Researcher: The target is molybdopterin converting factor from Commensalibacter: MIKICYFGFLKEILNLEEEQIEWSEGDSQELLTFLRSRSAFWAENLSDQNIFRIAINKKIIYQTTSISPGDEVAILPPVTGG

The starting antibody Fv, with its heavy chain (HC) and light chain (LC) each numbered sequentially, is: VH: QVQLQESGPGLVKPSETLSLTCTVSGFSVGGSDLHWVRQAPGKGLEWLGVIDNSGDTTYNTPFTSRLTISVDTSKNQFSLKLSSVTAADTAVYYCAREILGYLLHWGQGTLVTVSS VL: EIVLTQSPDFQSVTPKEKVTITCRASQSGVLPIHWYQQKPDQSPKLLIKHNSFRASGIPSRFSGSGSGTDFTLTINSLEAEDAATYYCQQDEDNILTFGQGTKLEIK

Predicted starting complex, target first:
């Protein structure tokens, strides 16, 4: 199991603050591919044209990073006002 | 050390019910989506159905009237019953555990022959 | 209802050659494809998940690509142990669909 947390406008438009999903092994790119595959709505809102960041266990990642069972993943919207 | 193991009679008579059990270890049956897949000799993979972690079942259309999938959390097992079998139901039967839409862990399969 | 059509059904191949297997989905969408290898008298084994991500322990000569309706499994520099049947699969709302299979034999 991993825990996924959604922040800012992502929490609002997805109508989801957090969820747990069964996870064996993989990385941050695979997780995004899975989330985008849920529907056209998920694909659009998590597309590469929307700048967002991922944190794993409260550490922001800057490149594709492994995700293990027990990890907490945060999907953070783009910084505004900047 | 995730393992799935099919068990049950290898020979079933026509018109009777085929009954198989999958015993799992390394995870809880109540926490996973669990599938049955079969393969007739020399043929491709045929999906039969799933029981999800809420206990809801979905069956492949040709089997909706004959197939029952159930779970026994106290024994960490799930099972398949296929009624009114014919020779066309002769196949290797696999149980499998789904992760995120793919079947990661498979049993080794058990051959069930339907014959008089 | 999704139908997955693989091509070719059968191919006889020479070691070290590049092999391409295709899978076409009957419905366009965002659903990913997964690929399995099945050797004779063995259970299927996951090769590629979510279009292009290799499962643990899968050699790098296996790769996947595609999106929408057209998906490809590639074996770059085939080895004799790759003689097997290959299946693609999709999951839509807990309904699984398998392709009909592609059998590879080694000359």
């Amino acid at each position: 199991m991993i825990k996924i947390c959604y922040f800012g406008f992502l929490k609002e438009i997805l109508n989801l603050e957090e969820e747990q999903i069964e996870w064996s092994e993989g990385d941050s790119q695979e997780l995004l591919t899975f989330l985008r595959s849920r529907s056209a709505f998920w694909a659009e809102n998590l597309s590469d044209q929307n700048i967002f960041r991922i944190a794993i266990n409260k550490k922001i990642i800057y490149q594709t990073t492994s995700i293990s069972p027990g990890d907490e993943v945060a999907i953070l919207p783009p910084v505004t006002g900047g | 050390q995730v393992q799935l193991q099919e068990s049950g009679p290898g020979l079933v008579k026509p018109s009777e019910t085929l009954s198989l059990t999958c015993t799992v270890s390394g995870f809880s049956v109540g926490g996973s989506d669990l599938h049955w897949v079969r393969q007739a000799p020399g043929k491709g993979l045929e999906w039969l159905g799933v029981i999800d972690n809420s206990g809801d079942t979905t069956y492949n259309t040709p089997f909706t009237s004959r197939l029952t999938i159930s779970v026994d959390t106290s024994k960490n097992q799930f099972s398949l019953k296929l009624s009114s079998v014919t020779a066309a139901d002769t196949a290797v039967y696999y149980c499998a555990r789904e992760i995120l839409g793919y079947l990661l862990h498979w049993g080794q399969g058990t051959l069930v022959t339907v014959s008089s | 209802e999704i139908v997955l059509t693989q091509s070719p059904d059968f191919q006889s191949v020479t070691p070290k050659e590049k092999v391409t297997i295709t899978c076409r989905a009957s419905q366009s969408g965002v659903l990913p494809i997964h690929w399995y290898q099945q050797k004779p008298d063995q259970s299927p084994k996951l090769l590629i998940k979510h279009n292009s991500f290799r499962a643990s322990g899968i050699p790098s000569r296996f790769s996947g690509s595609g999106s929408g309706t057209d998906f490809t499994l590639t074996i770059n520099s085939l080895e004799a142990e790759d003689a097997a049947t290959y299946y693609c699969q999709q999951d839509e709302d807990n309904i699984l669909t398998f392709g009909q299979g592609t059998k590879l034999e080694i000359k």

Modeller: All structures and binding outcomes here are computed predictions, with no measurements behind them.

Researcher: The first step is LC F53N in CDR-L2, where the phenylalanine lies against target Q29, E30 and T33. Does it reduce the binder's hold?

Modeller: No, the predicted hold is about the same. The asparagine touches target E30 and hydrogen-bonds to D27, perhaps offsetting the lost ring contacts. The start remains the best design so far.

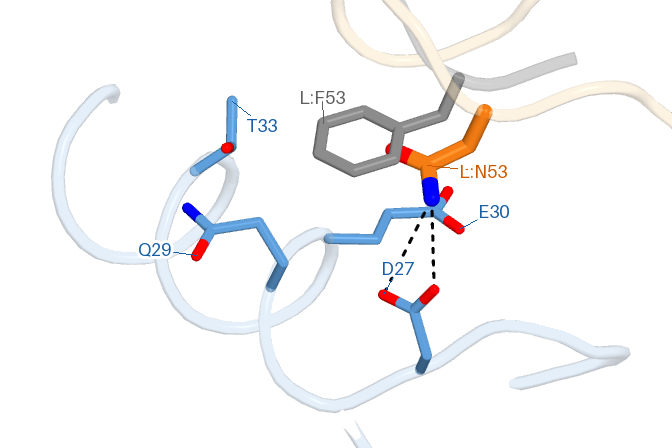
LC F53N near target D27, Q29, E30 and T33, with the old side chain gray, the new one orange and target residues blue. These views use one predicted model apiece and draw its polar contacts as dashes; the text goes by what most predictions agree on, which may be fewer bonds.

Researcher: HC L100 in CDR-H3 contacts target I21, W23 and F34, and LC V30 in CDR-L1 contacts target S37 and S39. Would HC L100V/LC V30I bind better or worse?

Modeller: Better, by prediction, and both mutations carry forward. HC V100 keeps target W23 and F34, LC I30 keeps both serines, and HC I99 gains target W23. The smaller valine may let its neighbour settle closer, but neither mutation can be credited alone.

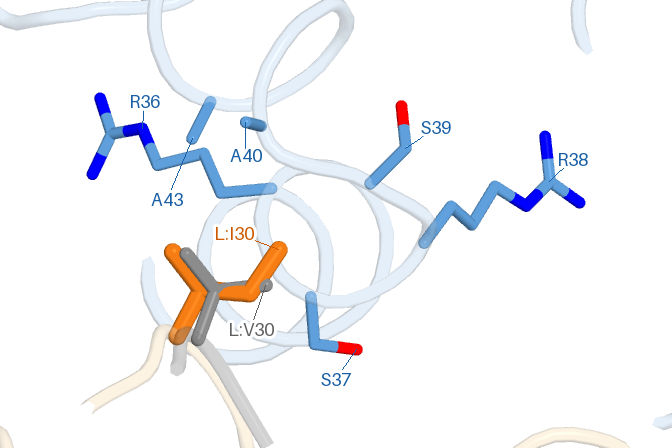
LC V30I near target S37, S39 and A43.

Researcher: Does HC E98S/HC V100L/LC I30L weaken or strengthen binding? It changes those same two positions, plus HC E98, which grazes target E22.

Modeller: It weakens predicted binding and is dropped. Each new residue keeps its predecessor's partners, but HC I99 loses target W23 and LC H50 loses target F34, suggesting a poorer fit around those rings.

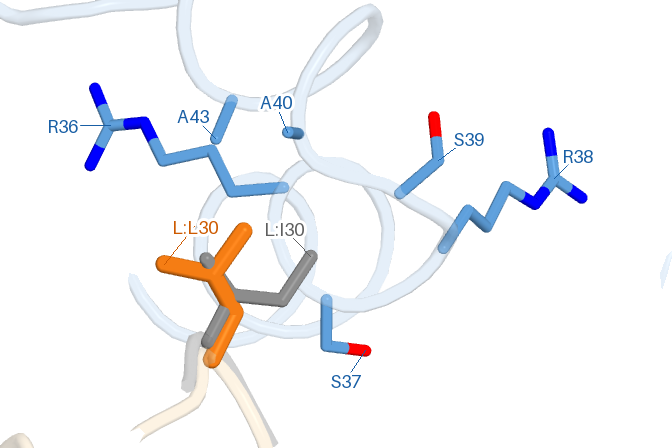
LC I30L near target S37, S39 and A43.

Researcher: HC Y102 skims target S24, E25 and E30, while LC H50 hydrogen-bonds to target E30 and rests against E30, T33 and F34. Does HC Y102H/LC H50F loosen the hold?

Modeller: Yes, the modelled hold is reduced, so neither stays. HC H102 makes no steady contact, and LC F50 touches only target T33 and F34. Phenylalanine cannot supply the hydrogen bond, a plausible cost, though the HC mutation may contribute.

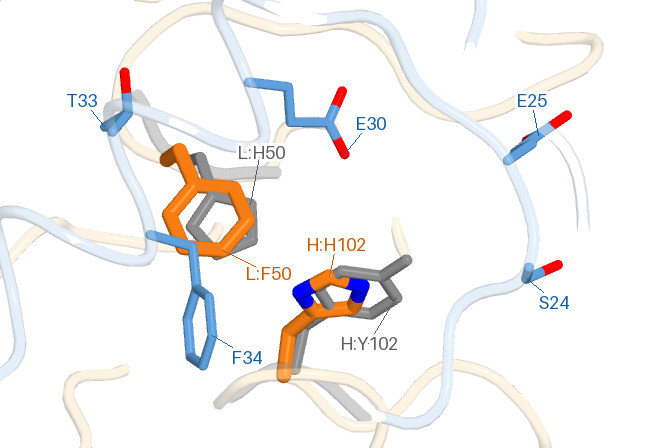
LC H50F/HC Y102H near target S24, E25, E30, T33 and F34.

Researcher: HC D33 hardly reaches target E22, and HC V100 sits against target W23 and F34. Would HC D33T/HC V100F bind better or worse than the best design so far?

Modeller: Far worse in the prediction, with no reliable bound arrangement, so the pair is discarded. Phenylalanine may be too bulky here, but its effect cannot be separated from the threonine's.

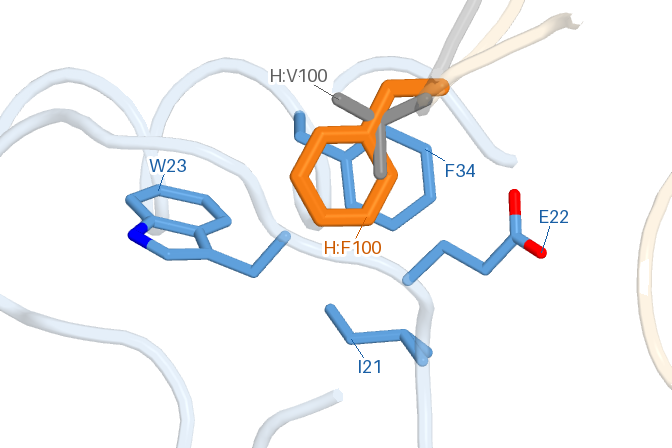
HC V100F near target I21, E22, W23 and F34.

Researcher: LC I30 lies against target S37 and S39. Does LC I30Q weaken or strengthen binding?

Modeller: It weakens computed binding, so isoleucine stays. Glutamine leaves both serines and touches target A43 instead. Although serines are polar, this patch seems to suit a compact nonpolar side chain better than a flexible amide.

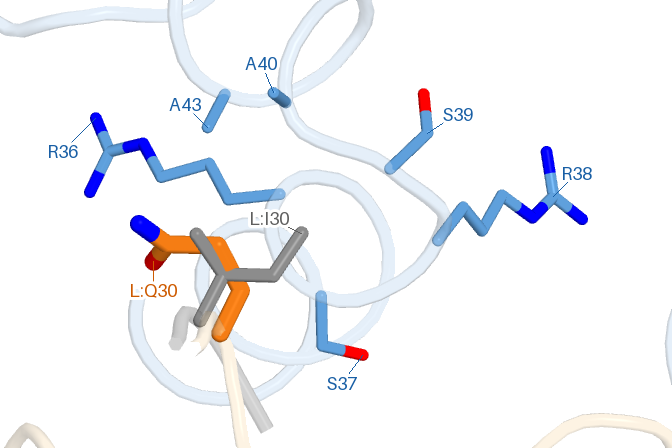
LC I30Q near target S37, S39 and A43.

Researcher: Does HC E98S/LC P32L/LC A55V reduce the hold? The proline contacts target S37, while HC E98 and LC A55 only brush target E22 and E25, respectively.

Modeller: No, the predicted hold becomes firmer, and all three carry forward. LC L32 reaches target F34 as well as S37, while the other two remain peripheral. LC K49 also gains packing against target E25, and LC F53 against target T33. Leucine covering an aromatic surface could explain the gain, though this step does not isolate it.

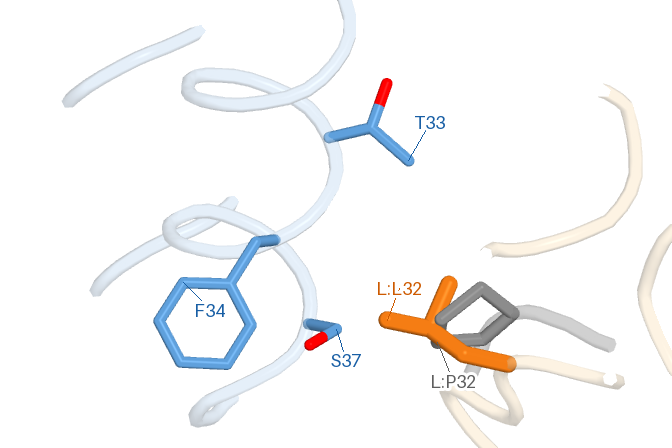
LC P32L near target T33, F34 and S37.

Researcher: Framework residue LC K49 lies against target E25 and E30, hydrogen-bonding to the backbone of the first and forming a salt bridge with the second. Would LC K49H bind better or worse?

Modeller: Far worse, as modelled, and lysine stays. The variant cannot be placed on the target with confidence. Histidine is shorter and mostly uncharged, so it probably cannot replace lysine between these acidic residues.

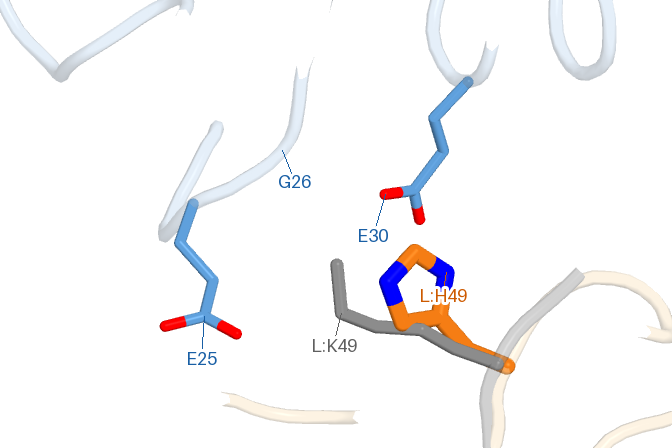
LC K49H laid onto the earlier design's pose, near target E25, G26 and E30.

Researcher: HC S32 hydrogen-bonds to target E22, LC L32 contacts target F34 and S37, and LC F53 covers target Q29, E30 and T33. Does HC S32Y/LC L32V/LC F53Y weaken or strengthen binding?

Modeller: It greatly weakens predicted binding, and none is kept. Three contact points change together and no dependable complex emerges, so the cause is unresolved.

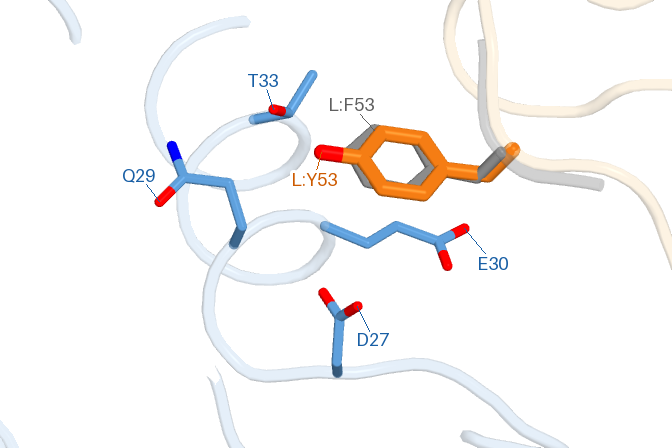
LC F53Y near target D27, Q29, E30 and T33.

Researcher: Does LC F53R/LC R54G/LC S56N reduce the hold? Besides that same ring, it replaces LC R54, which grazes target E25, and LC S56, whose backbone hydrogen-bonds to that glutamate.

Modeller: Yes, the computed hold drops sharply, and the set is rejected. There is no trustworthy pose to inspect. Glycine might loosen CDR-L2 just as the ring's packing is removed.

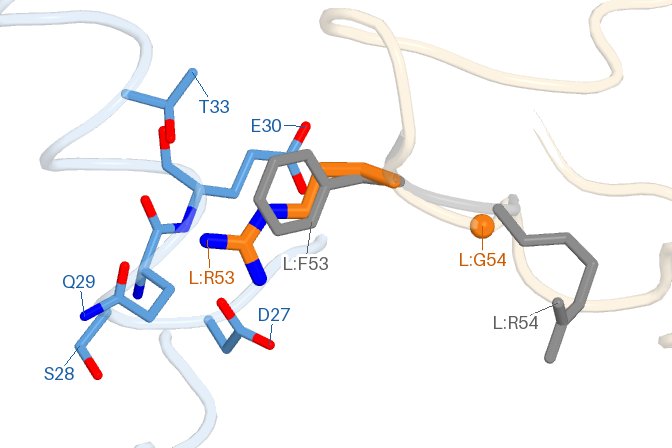
LC F53R/LC R54G laid onto the earlier design's pose, near target D27, Q29, E30 and T33.

Researcher: HC V100 now rests on target F34, with LC F53 still on target Q29, E30 and T33. Would HC V100M/LC F53R bind better or worse?

Modeller: Worse, by prediction, so both are dropped. Methionine adds target W23, and arginine forms a salt bridge with target D27 but gives up Q29 and T33. LC L32 also loses target F34, and LC K49 loses its packing against target E25 and E30. The new contacts apparently do not repay these losses.

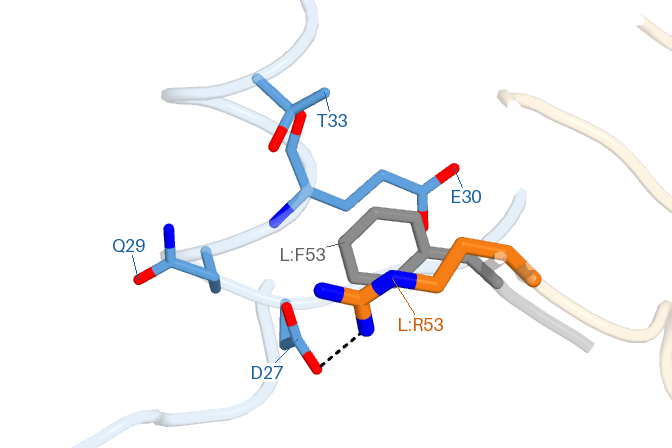
LC F53R near target D27, Q29, E30 and T33.

Researcher: HC G31 just brushes target E22, and LC I30 contacts target S37 and S39. Does HC G31Y/LC I30H weaken or strengthen binding?

Modeller: It weakens modelled binding severely, leaving no credible pose, and neither stays. Replacing glycine could strain CDR-H1, or histidine could fit poorly where glutamine also falls short.

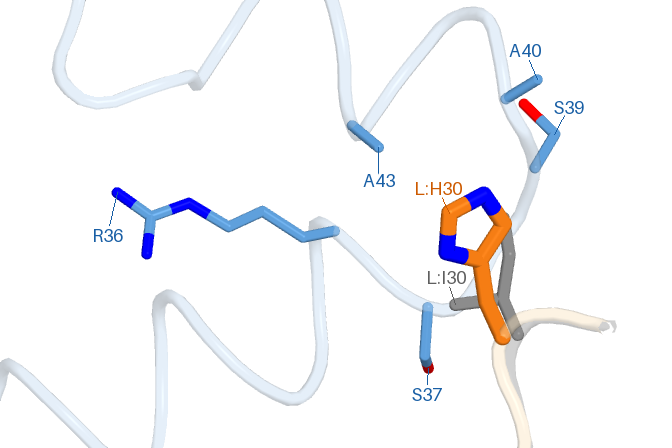
LC I30H laid onto the earlier design's pose, near target S37, S39 and A43.

Researcher: HC D33 in CDR-H1 has only marginal contact with target E22. Does HC D33R reduce the hold?

Modeller: No, the predicted hold becomes firmer, making this the best design so far. The contacts do not explain it: arginine is equally marginal, and HC S32 loses its hydrogen bond to target E22. Swapping negative charge for positive may suit this acidic surface at longer range.

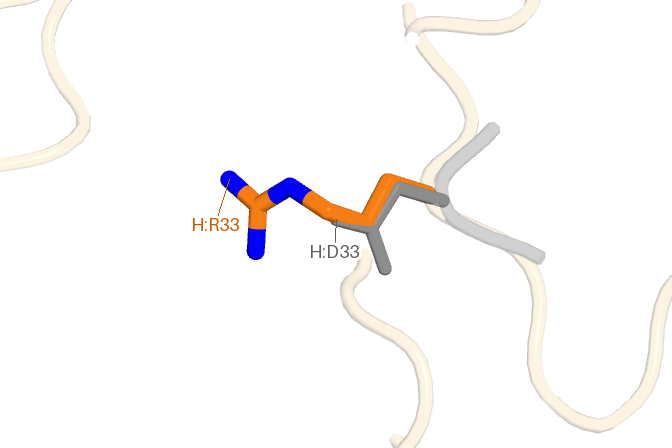
HC D33R, with no target residue close enough to be drawn.

Researcher: LC I30 still sits on target S37 and S39, and LC V55 skims target E25. Would LC I30L/LC V55K bind better or worse?

Modeller: Better, as computed, and both are kept. Leucine retains the serines, lysine only skims target E25, and LC S56 gains a hydrogen bond to that glutamate. Charge attraction may again help. LC I30L also appears in an earlier losing combination, so its own contribution is unclear.

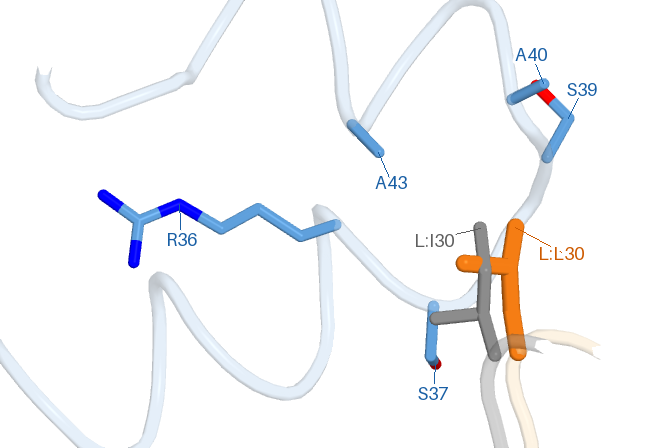
LC I30L near target R36, S37, S39 and A43.

Researcher: HC G31 grazes target E22, LC L30 contacts target S37 and S39, and LC H50 touches and hydrogen-bonds to target E30. Does HC G31N/LC L30T/LC H50R weaken or strengthen binding?

Modeller: It greatly weakens predicted binding, and the set is discarded. Without a reliable complex, no single mutation can be blamed, but adding positive charge beside a glutamate is evidently no guarantee.

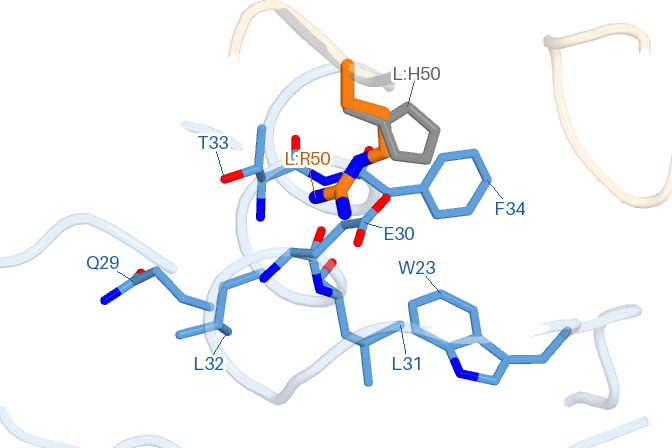
LC H50R laid onto the earlier design's pose, near target E30, T33 and F34.

Researcher: LC K49 now forms salt bridges with target E25 and E30, and LC F53 covers target Q29, E30 and T33. Does LC K49H/LC F53R reduce the hold?

Modeller: Yes, the expected hold is far weaker, with no convincing pose, so neither is kept. This matches LC K49H alone and probably reflects the loss of lysine's charge and reach.

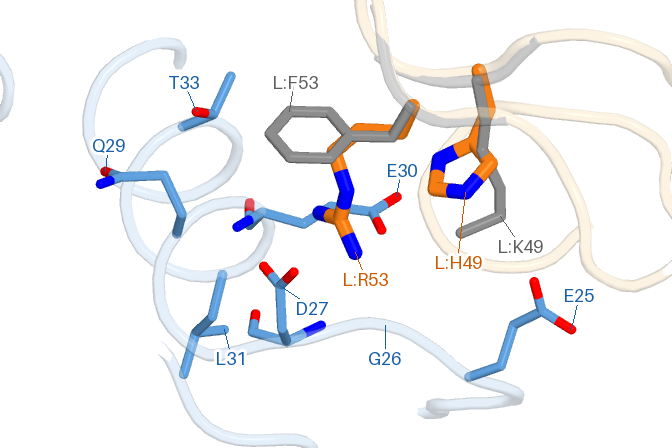
LC K49H/LC F53R laid onto the earlier design's pose, near target E25, D27, E30 and T33.

Researcher: Which design is best overall?

Modeller: The one carrying HC D33R/HC E98S/HC L100V/LC V30L/LC P32L/LC A55K. It has a confidently modelled interface and is predicted to bind far better than the start: VH: QVQLQESGPGLVKPSETLSLTCTVSGFSVGGSRLHWVRQAPGKGLEWLGVIDNSGDTTYNTPFTSRLTISVDTSKNQFSLKLSSVTAADTAVYYCARSIVGYLLHWGQGTLVTVSS VL: EIVLTQSPDFQSVTPKEKVTITCRASQSGLLLIHWYQQKPDQSPKLLIKHNSFRKSGIPSRFSGSGSGTDFTLTINSLEAEDAATYYCQQDEDNILTFGQGTKLEIK

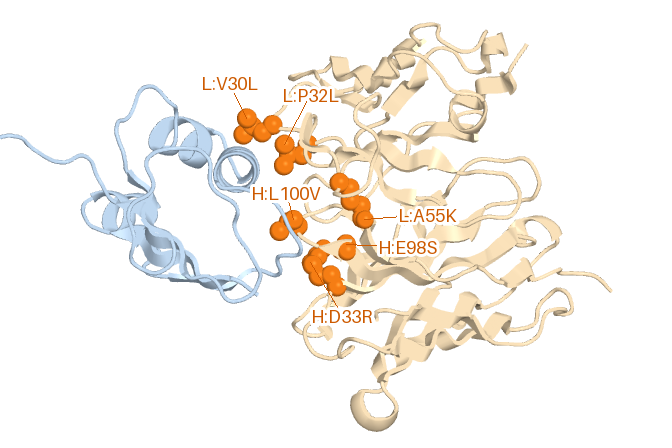
The whole final complex, with the target pale blue, the binder pale orange and side chains that differ from the start as orange spheres.

Researcher: What does this target want from a binder?

Modeller: The predictions favor charged and polar partners for its glutamates. HC R97 forms a salt bridge with target E22, and LC K49 with target E25 and E30, while LC H50 and LC S56 hydrogen-bond to target E30 and E25, respectively. Positive charge at the rim is favored at HC position 33 and possibly LC position 55.

They also favor aliphatic packing: HC I99 on target E22, W23 and S24, HC V100 and LC L32 on target F34, and leucine or isoleucine at LC position 30 on target S37 and S39. LC F53 covers target Q29, E30 and T33, though asparagine does about as well in the starting design.

The clearest things to avoid are histidine at LC position 49 and glutamine at LC position 30. Larger residues at HC position 100, arginine at LC position 53 and replacements for LC H50 or HC G31 are also disfavored in the predictions, but that evidence comes only from combined mutations.